Student: How does a binder cover greasy side chains when acidic ones lie among them? That is the problem at this site on a putative bacterial carbon monoxide dehydrogenase small subunit.

The target sequence: MTTRMTLRVNGSDQDIEVAPDTLLLDALRYDCGLTGAKLGCGTGDCGACTVTMDGEAVNSCLVYALECEGHSVETVEGVTASGIGAVVAEEFVKADAVQCGFCSPGIVMSTCALLARTEPGAATDEDIKEALAGNLCRCTGYLPILEAVRRASGAPR

The starting 84-residue minibinder: GGRSRNSKQYLFQLSLMLKFLYRIYKESKSPEEKRSIAKVIGKVEKLQDYIKGKPYDLSKKEQRRIKKEIRELREQQVELLRAQ

Predicted structure:
């Protein structure tokens, strides 16, 4: 049995039909066509599914779509279109911190959540490591990612 | 010191469940349904309190237990919605 709901994603309302156990990840990918978030582990350990909800990083494979009605969700497609998210994406490319692209959307989202709550240049290496602890990337070395985040952290916002 | 990242993830998930469960509780017109929802709310709050009582350093065993309990609570939430 499905239910209609309104999911606010990247600043716009999407009217979708979901089952009581439809994951947020699946609603984003298959009902909204937003495929940046990936299913990796399904357990919260790899972070490939990371999006933000009300500014907080969340594993979209661990929450149901119906639970998200009334909240504001952002995906990599939305945050990289402008502002600090566009800077983050640019710095990842410049630092060669994007290889296969599977882990990058989640890492960008965790970075954006961190930078939304810190002043330009204020995020320490420890802050960055903590923010990204839930994101695994086997394609890209950690040091290029850290460098990209440091550079993005310094941008005016 | 401080709360571990895993604890923050679990507490966020439980908070999201509670906001949803309170909403459907308020919208329900059935005393029987309200009692069923309240029972699940109580279980979610109990797990939330358990996690809040751990200052940091959840063991891998505790993490597996908490993940299992969250999954079971989400299944109960699904059952509530299907019974409507």
């Amino acid at each position: 049995m499905t239910t209609r709901m309104t999911l606010r994603v990247n600043g716009s309302d999407q009217d979708i039909e979901v089952a009581p156990d439809t994951l947020l990840l699946d609603a984003l990918r298959y009902d909204c066509g937003l495929t940046g978030a990936k299913l990796g582990c399904g357990t919260g350990d790899c972070g490939a599914c990371t999006v933000t909800m009300d500014g907080e990083a969340v594993n979209s494979c661990l929450v149901y779509a119906l639970e998200c009605e009334g909240h504001s969700v952002e995906t990599v497609e939305g945050v990289t279109a402008s502002g600090i998210g566009a800077v983050v994406a640019e710095e990842f490319v410049k630092a060669d911190a994007v290889q296969c692209g599977f882990c990058s959307p989640g890492i960008v989202m965790s970075t954006c959540a961190l930078l939304a709550r810190t002043e330009p240049g204020a995020a320490t290496d420890e802050d960055i490591k903590e923010a990204l602890a839930g994101n695994l990337c086997r394609c890209t070395g950690y040091l290029p990612i850290l460098e990209a985040v440091r550079r993005a952290s310094g941008a005016p916002r | 010191g401080g709360r571990s990242r895993n604890s923050k993830q679990y507490l966020f998930q439980l908070s999201l469940m509670l906001k949803f469960l309170y909403r459907i509780y308020k919208e329900s017109k059935s005393p029987e349904e309200k009692r069923s929802i309240a029972k699940v709310i109580g279980k979610v709050e109990k797990l939330q309190d358990y996690i809040k009582g751990k200052p940091y350093d959840l063991s891998k065993k505790e993490q597996r237990r908490i993940k299992k309990e969250i999954r079971e609570l989400r299944e109960q939430q699904v059952e509530l919605l299907r019974a409507q």

Tutor: It must bury carbon without stranding charges, here using helices 1 and 3. Every structure and outcome we discuss is a prediction, not a measurement.

Student: Binder L16 packs against target M53, V63, E67 and H71, and R82 pairs with target D21. Does L16->Q/R82->Y compromise binding?

Tutor: Yes, predicted binding suffers. Q16 keeps only target E67, while Y82 rests on target M1 and P20. Losing either greasy contact or the salt bridge could explain it.

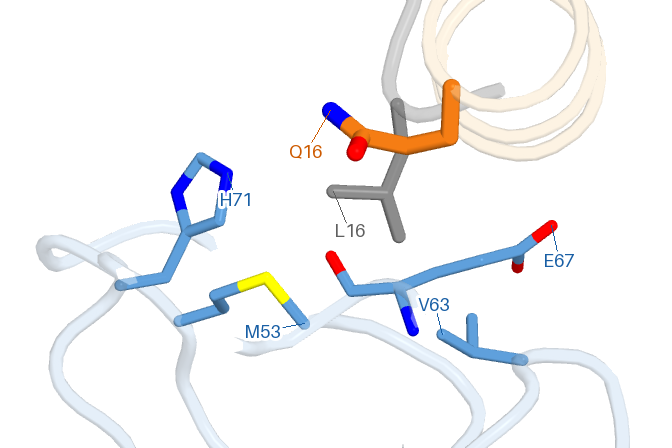
L16->Q beside target M53, V63, E67 and H71, with the old side chain gray, the new one orange and target residues blue. Each close-up shows one of several predicted models, with close polar atoms joined by dashes; the description keeps to bonds found in a majority of the models.

Student: Does K8->R/K19->D/R74->K do anything to binding? K8 has no steady partner, K19 grazes target H71, and R74 touches target L62, Y64 and E67.

Tutor: It strengthens predicted binding and becomes the running best. K74 keeps Y64 and the E67 salt bridge, D19 still grazes H71, and R8 nears the like-charged target R117. These contacts don't explain the gain.

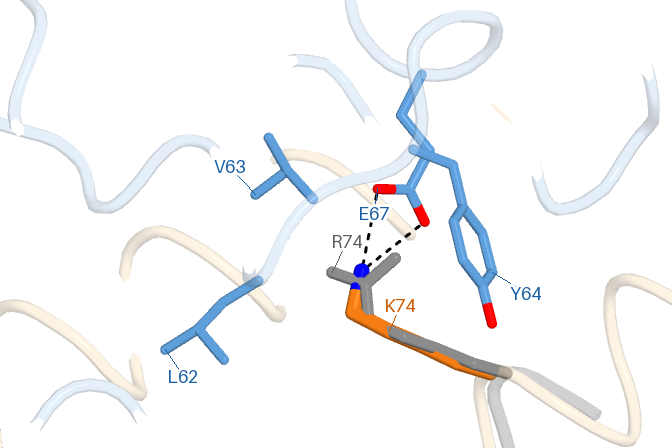
R74->K beside target L62, V63, Y64 and E67.

Student: R5 lies against target A133 and G134, and R23 brushes target L66 and E69. Will R5->D/R23->E bind worse?

Tutor: Yes, worse in the prediction. Neither acid finds a steady partner, and nearby target carboxylates may repel them.

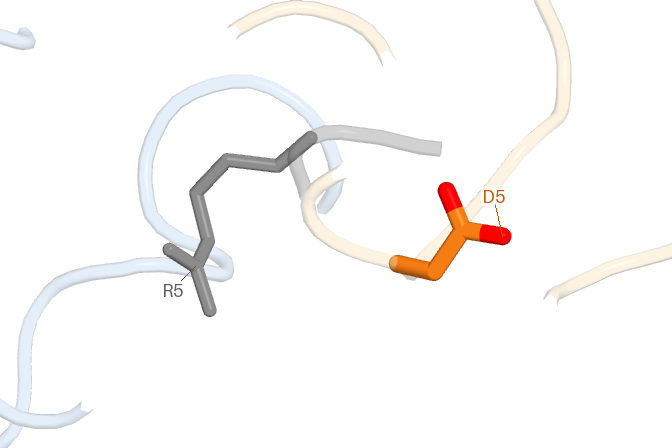
R5->D, with the old binder laid onto the new pose and no target residue close enough to draw.

Student: Any benefit from D19->E/V78->T? D19 skims target H71, and V78 sits on target P20, D21 and Y64.

Tutor: No predicted benefit or harm, so the running best stays. E19 hydrogen-bonds to H71 while T78 keeps only P20, perhaps an even trade.

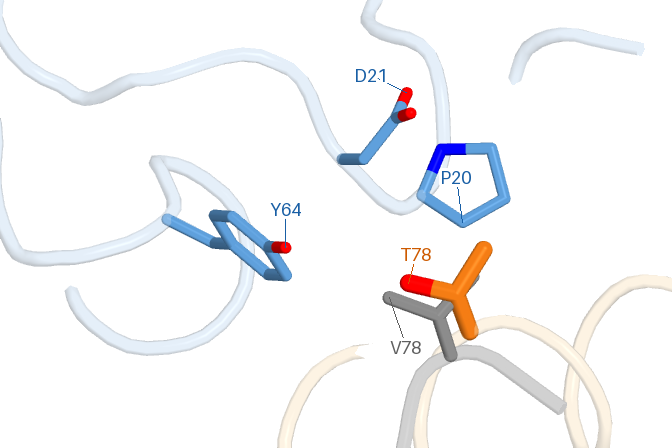
V78->T beside target P20, D21 and Y64.

Student: What does R5->Q/M17->D do to affinity? R5 rests on target A133 and G134, and M17 grazes target E67.

Tutor: It sharply reduces predicted affinity. Q5 hydrogen-bonds to target R117, but its positive charge is gone, and D17 probably repels E67.

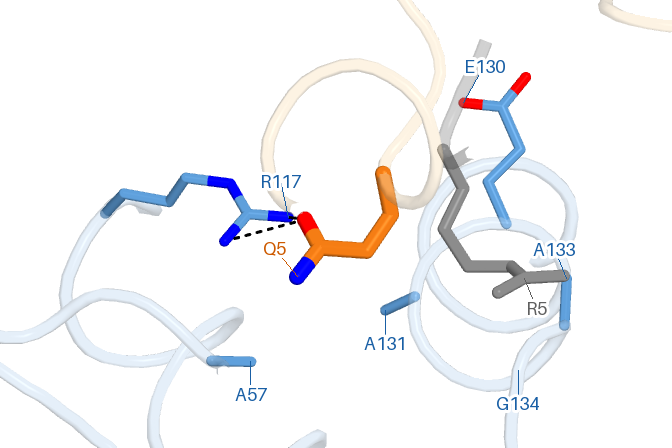
R5->Q with target A57, R117, E130, A131, A133 and G134.

Student: R3 and S4 only brush target E130. True or false: R3->K/S4->F strengthens binding.

Tutor: False; predicted binding is essentially unchanged. K3 still brushes E130 and F4 finds no steady partner, so these loop positions seem peripheral.

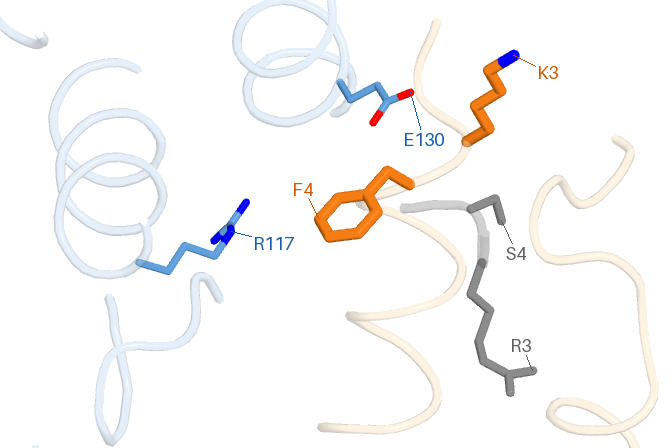
S4->F and R3->K with target R117 and E130.

Student: L16 covers target M53, V63 and H71, and Q77 hydrogen-bonds to target E67. Tell me if L16->N/Q77->R compromises binding.

Tutor: Yes, severely, by prediction. The binder has no reliable placement, so new contacts can't be read. Both mutants with a polar position 16 lose, suggesting it needs grease, though neither isolates it.

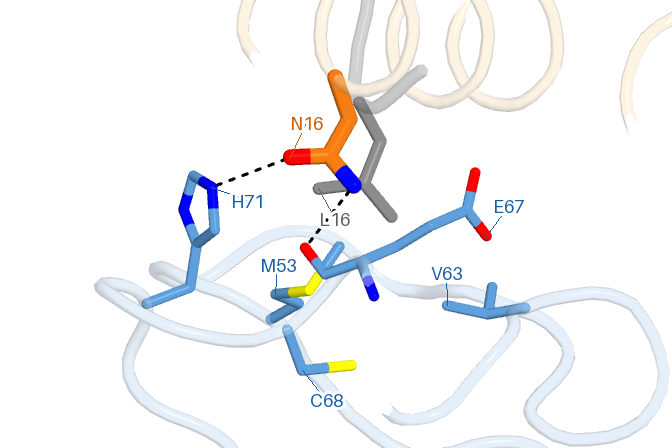
L16->N with target M53, V63, E67, C68 and H71.

Student: Does R5->K/S15->T/Q77->E affect binding at all? R5 meets target A133 and G134, S15 has no steady partner, and Q77 bonds to target E67.

Tutor: Yes, it weakens modelled binding. K5 only skims target E130, T15 stays unengaged, and E77 puts acid against acid at E67, a likely cost.

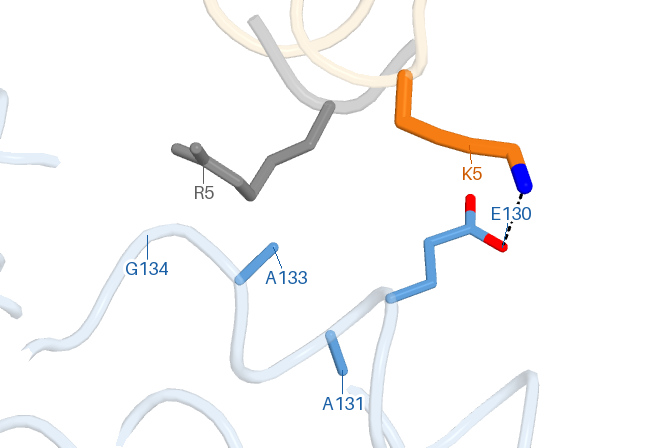
R5->K with target E130, A131, A133 and G134.

Student: F20 packs against target L66 and E67, and binder K67 pairs with target D45. Is F20->M/K67->E going to bind worse?

Tutor: Yes, it is expected to. M20 retains only L66, and the charge reversal removes the D45 salt bridge. Either may matter.

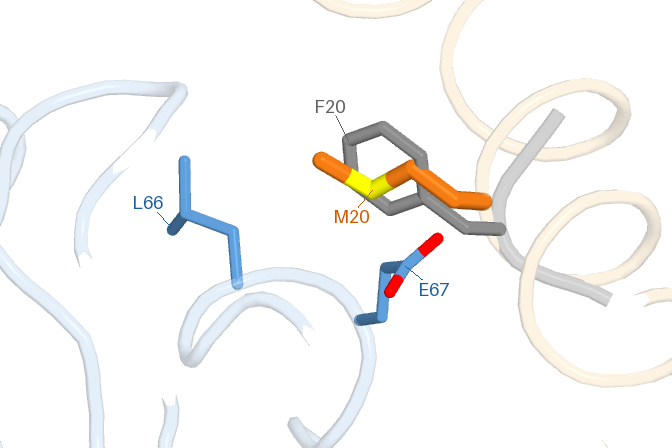
F20->M beside target L66 and E67.

Student: Any benefit from K74->R/L81->M? K74 holds target Y64 and E67, and L81 touches target P20.

Tutor: None; it's a predicted liability. R74 adds contacts with target L62 and V63, and M81 keeps P20. The contacts don't account for the loss.

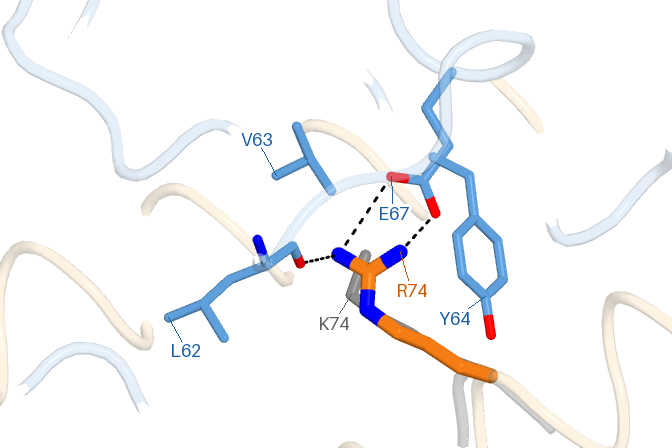
K74->R beside target L62, V63, Y64 and E67.

Student: F12 covers target M53, E56 and V58, and F20 covers target L66 and E67. What does F12->V/F20->L do to affinity?

Tutor: It raises predicted affinity, and this mutant becomes the running best. V12 only grazes E56 and V58, and L20 keeps both partners. Binder R5 gains hydrogen bonds to target S110 and N135, and Q9 to target N59's backbone. Smaller side chains may let helix 1 settle better.

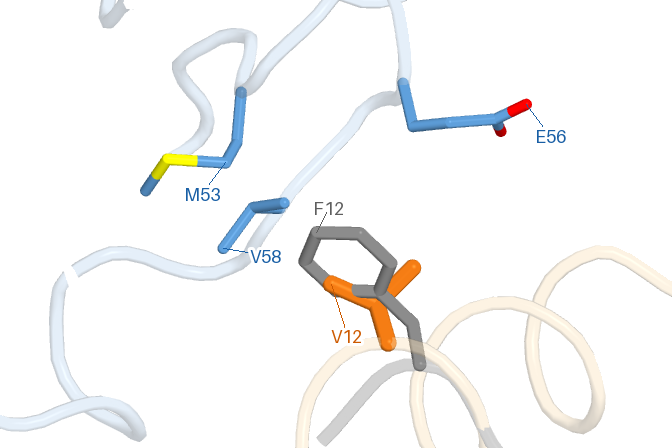
F12->V beside target M53, E56 and V58.

Student: R5 now bonds to target T50, S110 and N135, R8 sits near target R117, and Q77 bonds to target E67. True or false: R5->M/R8->K/Q77->N strengthens binding.

Tutor: False; predicted binding gets much weaker. K8 pairs with target E56, but M5 lies against target G44 and L62, and N77 scarcely reaches E67. The lost hydrogen bonds probably matter.

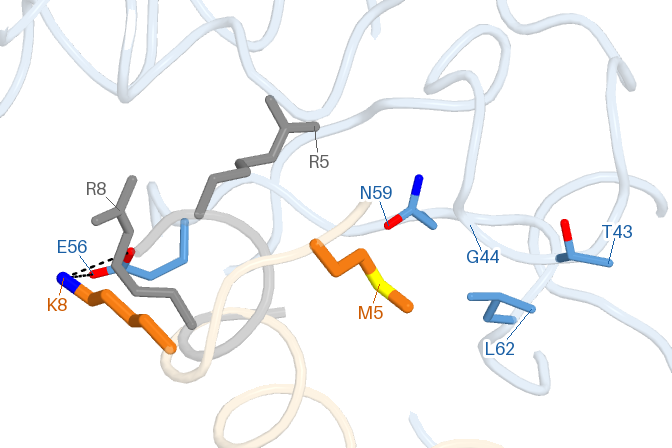
R5->M and R8->K with target T43, G44, E56, N59 and L62, the old binder laid onto the new pose.

Student: Q13 leans on target L62, and R65 has no steady partner. Does Q13->M/R65->E compromise binding?

Tutor: It doesn't; it strengthens predicted binding, and both substitutions join the running best. M13 offers L62 a greasier neighbor, plausibly a better match, though the unengaged E65 could contribute. Binder R5 also gains target N59, and R8 pairs with target E130.

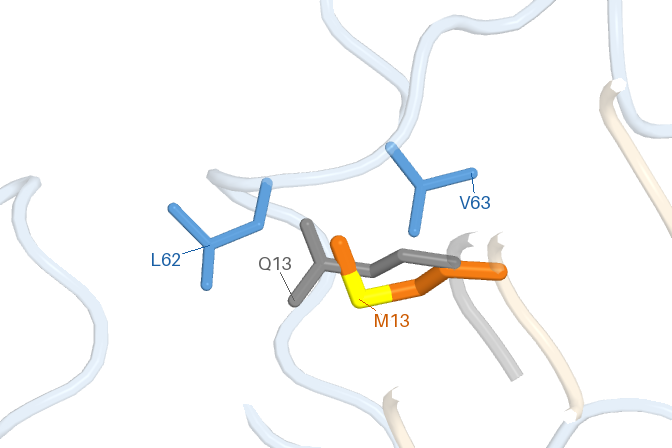
Q13->M beside target L62 and V63.

Student: V12 now packs against target M53, E56 and V58, and D19 hydrogen-bonds to target H71. Does V12->Y/D19->S do anything?

Tutor: Yes, it weakens predicted binding. Y12 adds hydrogen bonds to target D54 and M53's backbone, but S19 loses its bond, as do R5 with target N59 and R8 with target E130. A ring at 12 may again hinder the helix's seating.

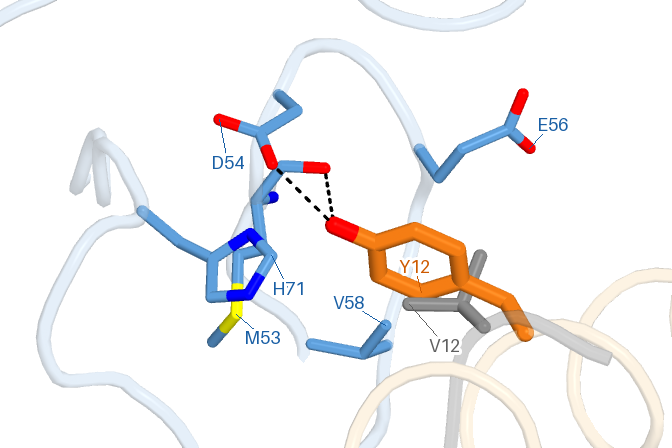
V12->Y with target M53, D54, E56, V58 and H71.

Student: Will R3->K/Q9->M/S36->E bind worse? R3 brushes target E130, Q9 contacts target V58 and N59, and S36 has no steady partner.

Tutor: No, about equally in the prediction, so nothing is carried forward. K3 and E36 stay peripheral. M9 keeps the packing without the backbone hydrogen bond to N59, which seems dispensable.

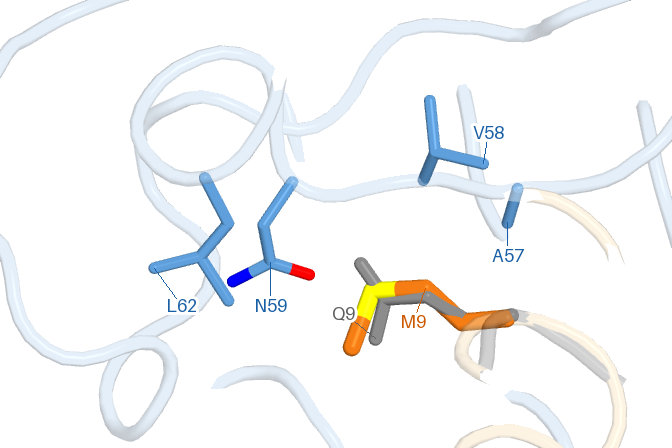
Q9->M with target A57, V58, N59 and L62.

Student: M17 grazes target E67, while K74 pairs with it and touches target L62 and Y64. Any benefit from M17->H/K74->Y?

Tutor: None; the predicted loss is large. H17 hydrogen-bonds to E67 and Y74 packs against Y64 and E67, but neither seems to replace the salt bridge.

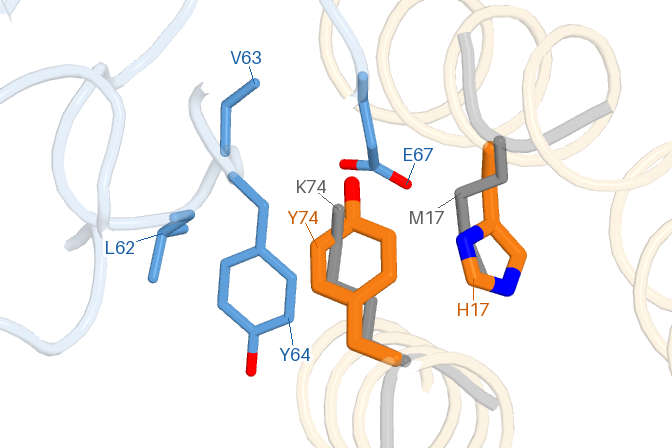
K74->Y and M17->H with target L62, V63, Y64 and E67.

Student: What does G1->K/M13->S/L20->I do to affinity? G1 skims target D127, M13 covers target L62, and L20 covers target L66 and E67.

Tutor: It greatly reduces predicted affinity. K1 has no steady partner, and S13 hardly reaches L62. I20 keeps both contacts, though its branching may suit a helix less well. Blame can't be separated.

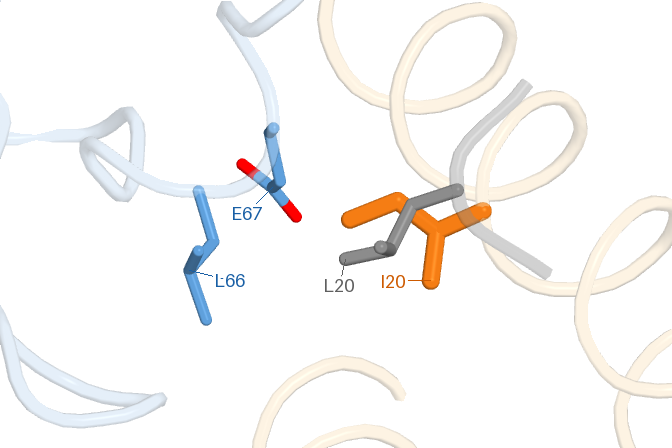
L20->I beside target L66 and E67.

Student: R5 bonds to target T50, N59, S110 and N135, L81 covers target P20 and L66, and R82 pairs with target D21. True or false: R5->K/L81->F/R82->Y strengthens binding.

Tutor: False; predicted binding weakens. K5 keeps S110 and N135 but loses T50 and N59, perhaps because lysine can't spread hydrogen bonds as arginine does. F81 keeps its partners, while Y82 trades the salt bridge for packing.

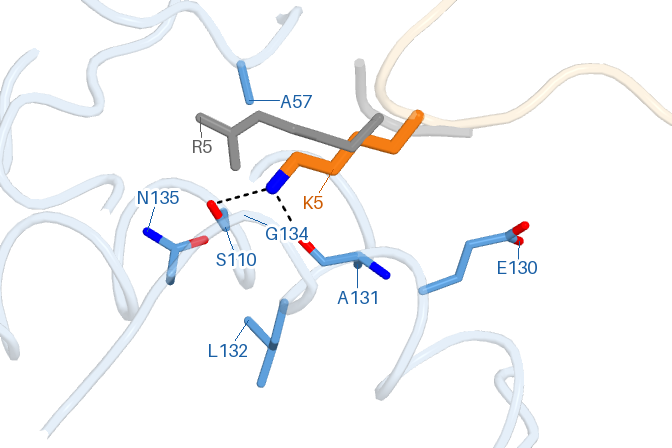
R5->K with target A57, S110, E130, A131, L132, G134 and N135.

Student: Which design is best overall?

Tutor: The one carrying K8->R/F12->V/Q13->M/K19->D/F20->L/R65->E/R74->K. It has a confidently modelled interface and is predicted to bind far better than the start.

Its sequence: GGRSRNSRQYLVMLSLMLDLLYRIYKESKSPEEKRSIAKVIGKVEKLQDYIKGKPYDLSKKEQREIKKEIRELKEQQVELLRAQ

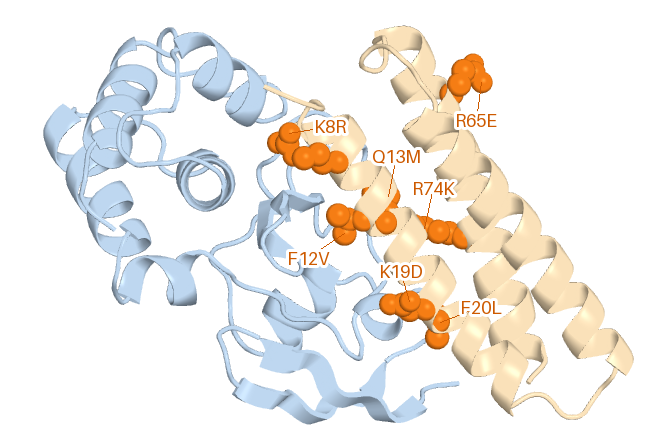
The final complex, with the target pale blue, the binder pale orange and side chains that differ from the start as orange spheres.

Student: So what does this target want?

Tutor: With the caveat that substitutions always come in groups, the predictions favor arginine at binder position 5, bonding to target T50, N59, S110 and N135. Along helix 1 they favor moderately sized greasy side chains: V12 and L16 around target M53, M13 on target L62, and L20 on target L66. On helix 3 they favor K67, K74 and R82 opposite target D45, E67 and D21, with Q77 bonding to target E67 and L81 covering target P20. They disfavor replacing R5, rings at 12, polar residues at 16, serine at 13, lost salt bridges, and acids facing the target's carboxylates.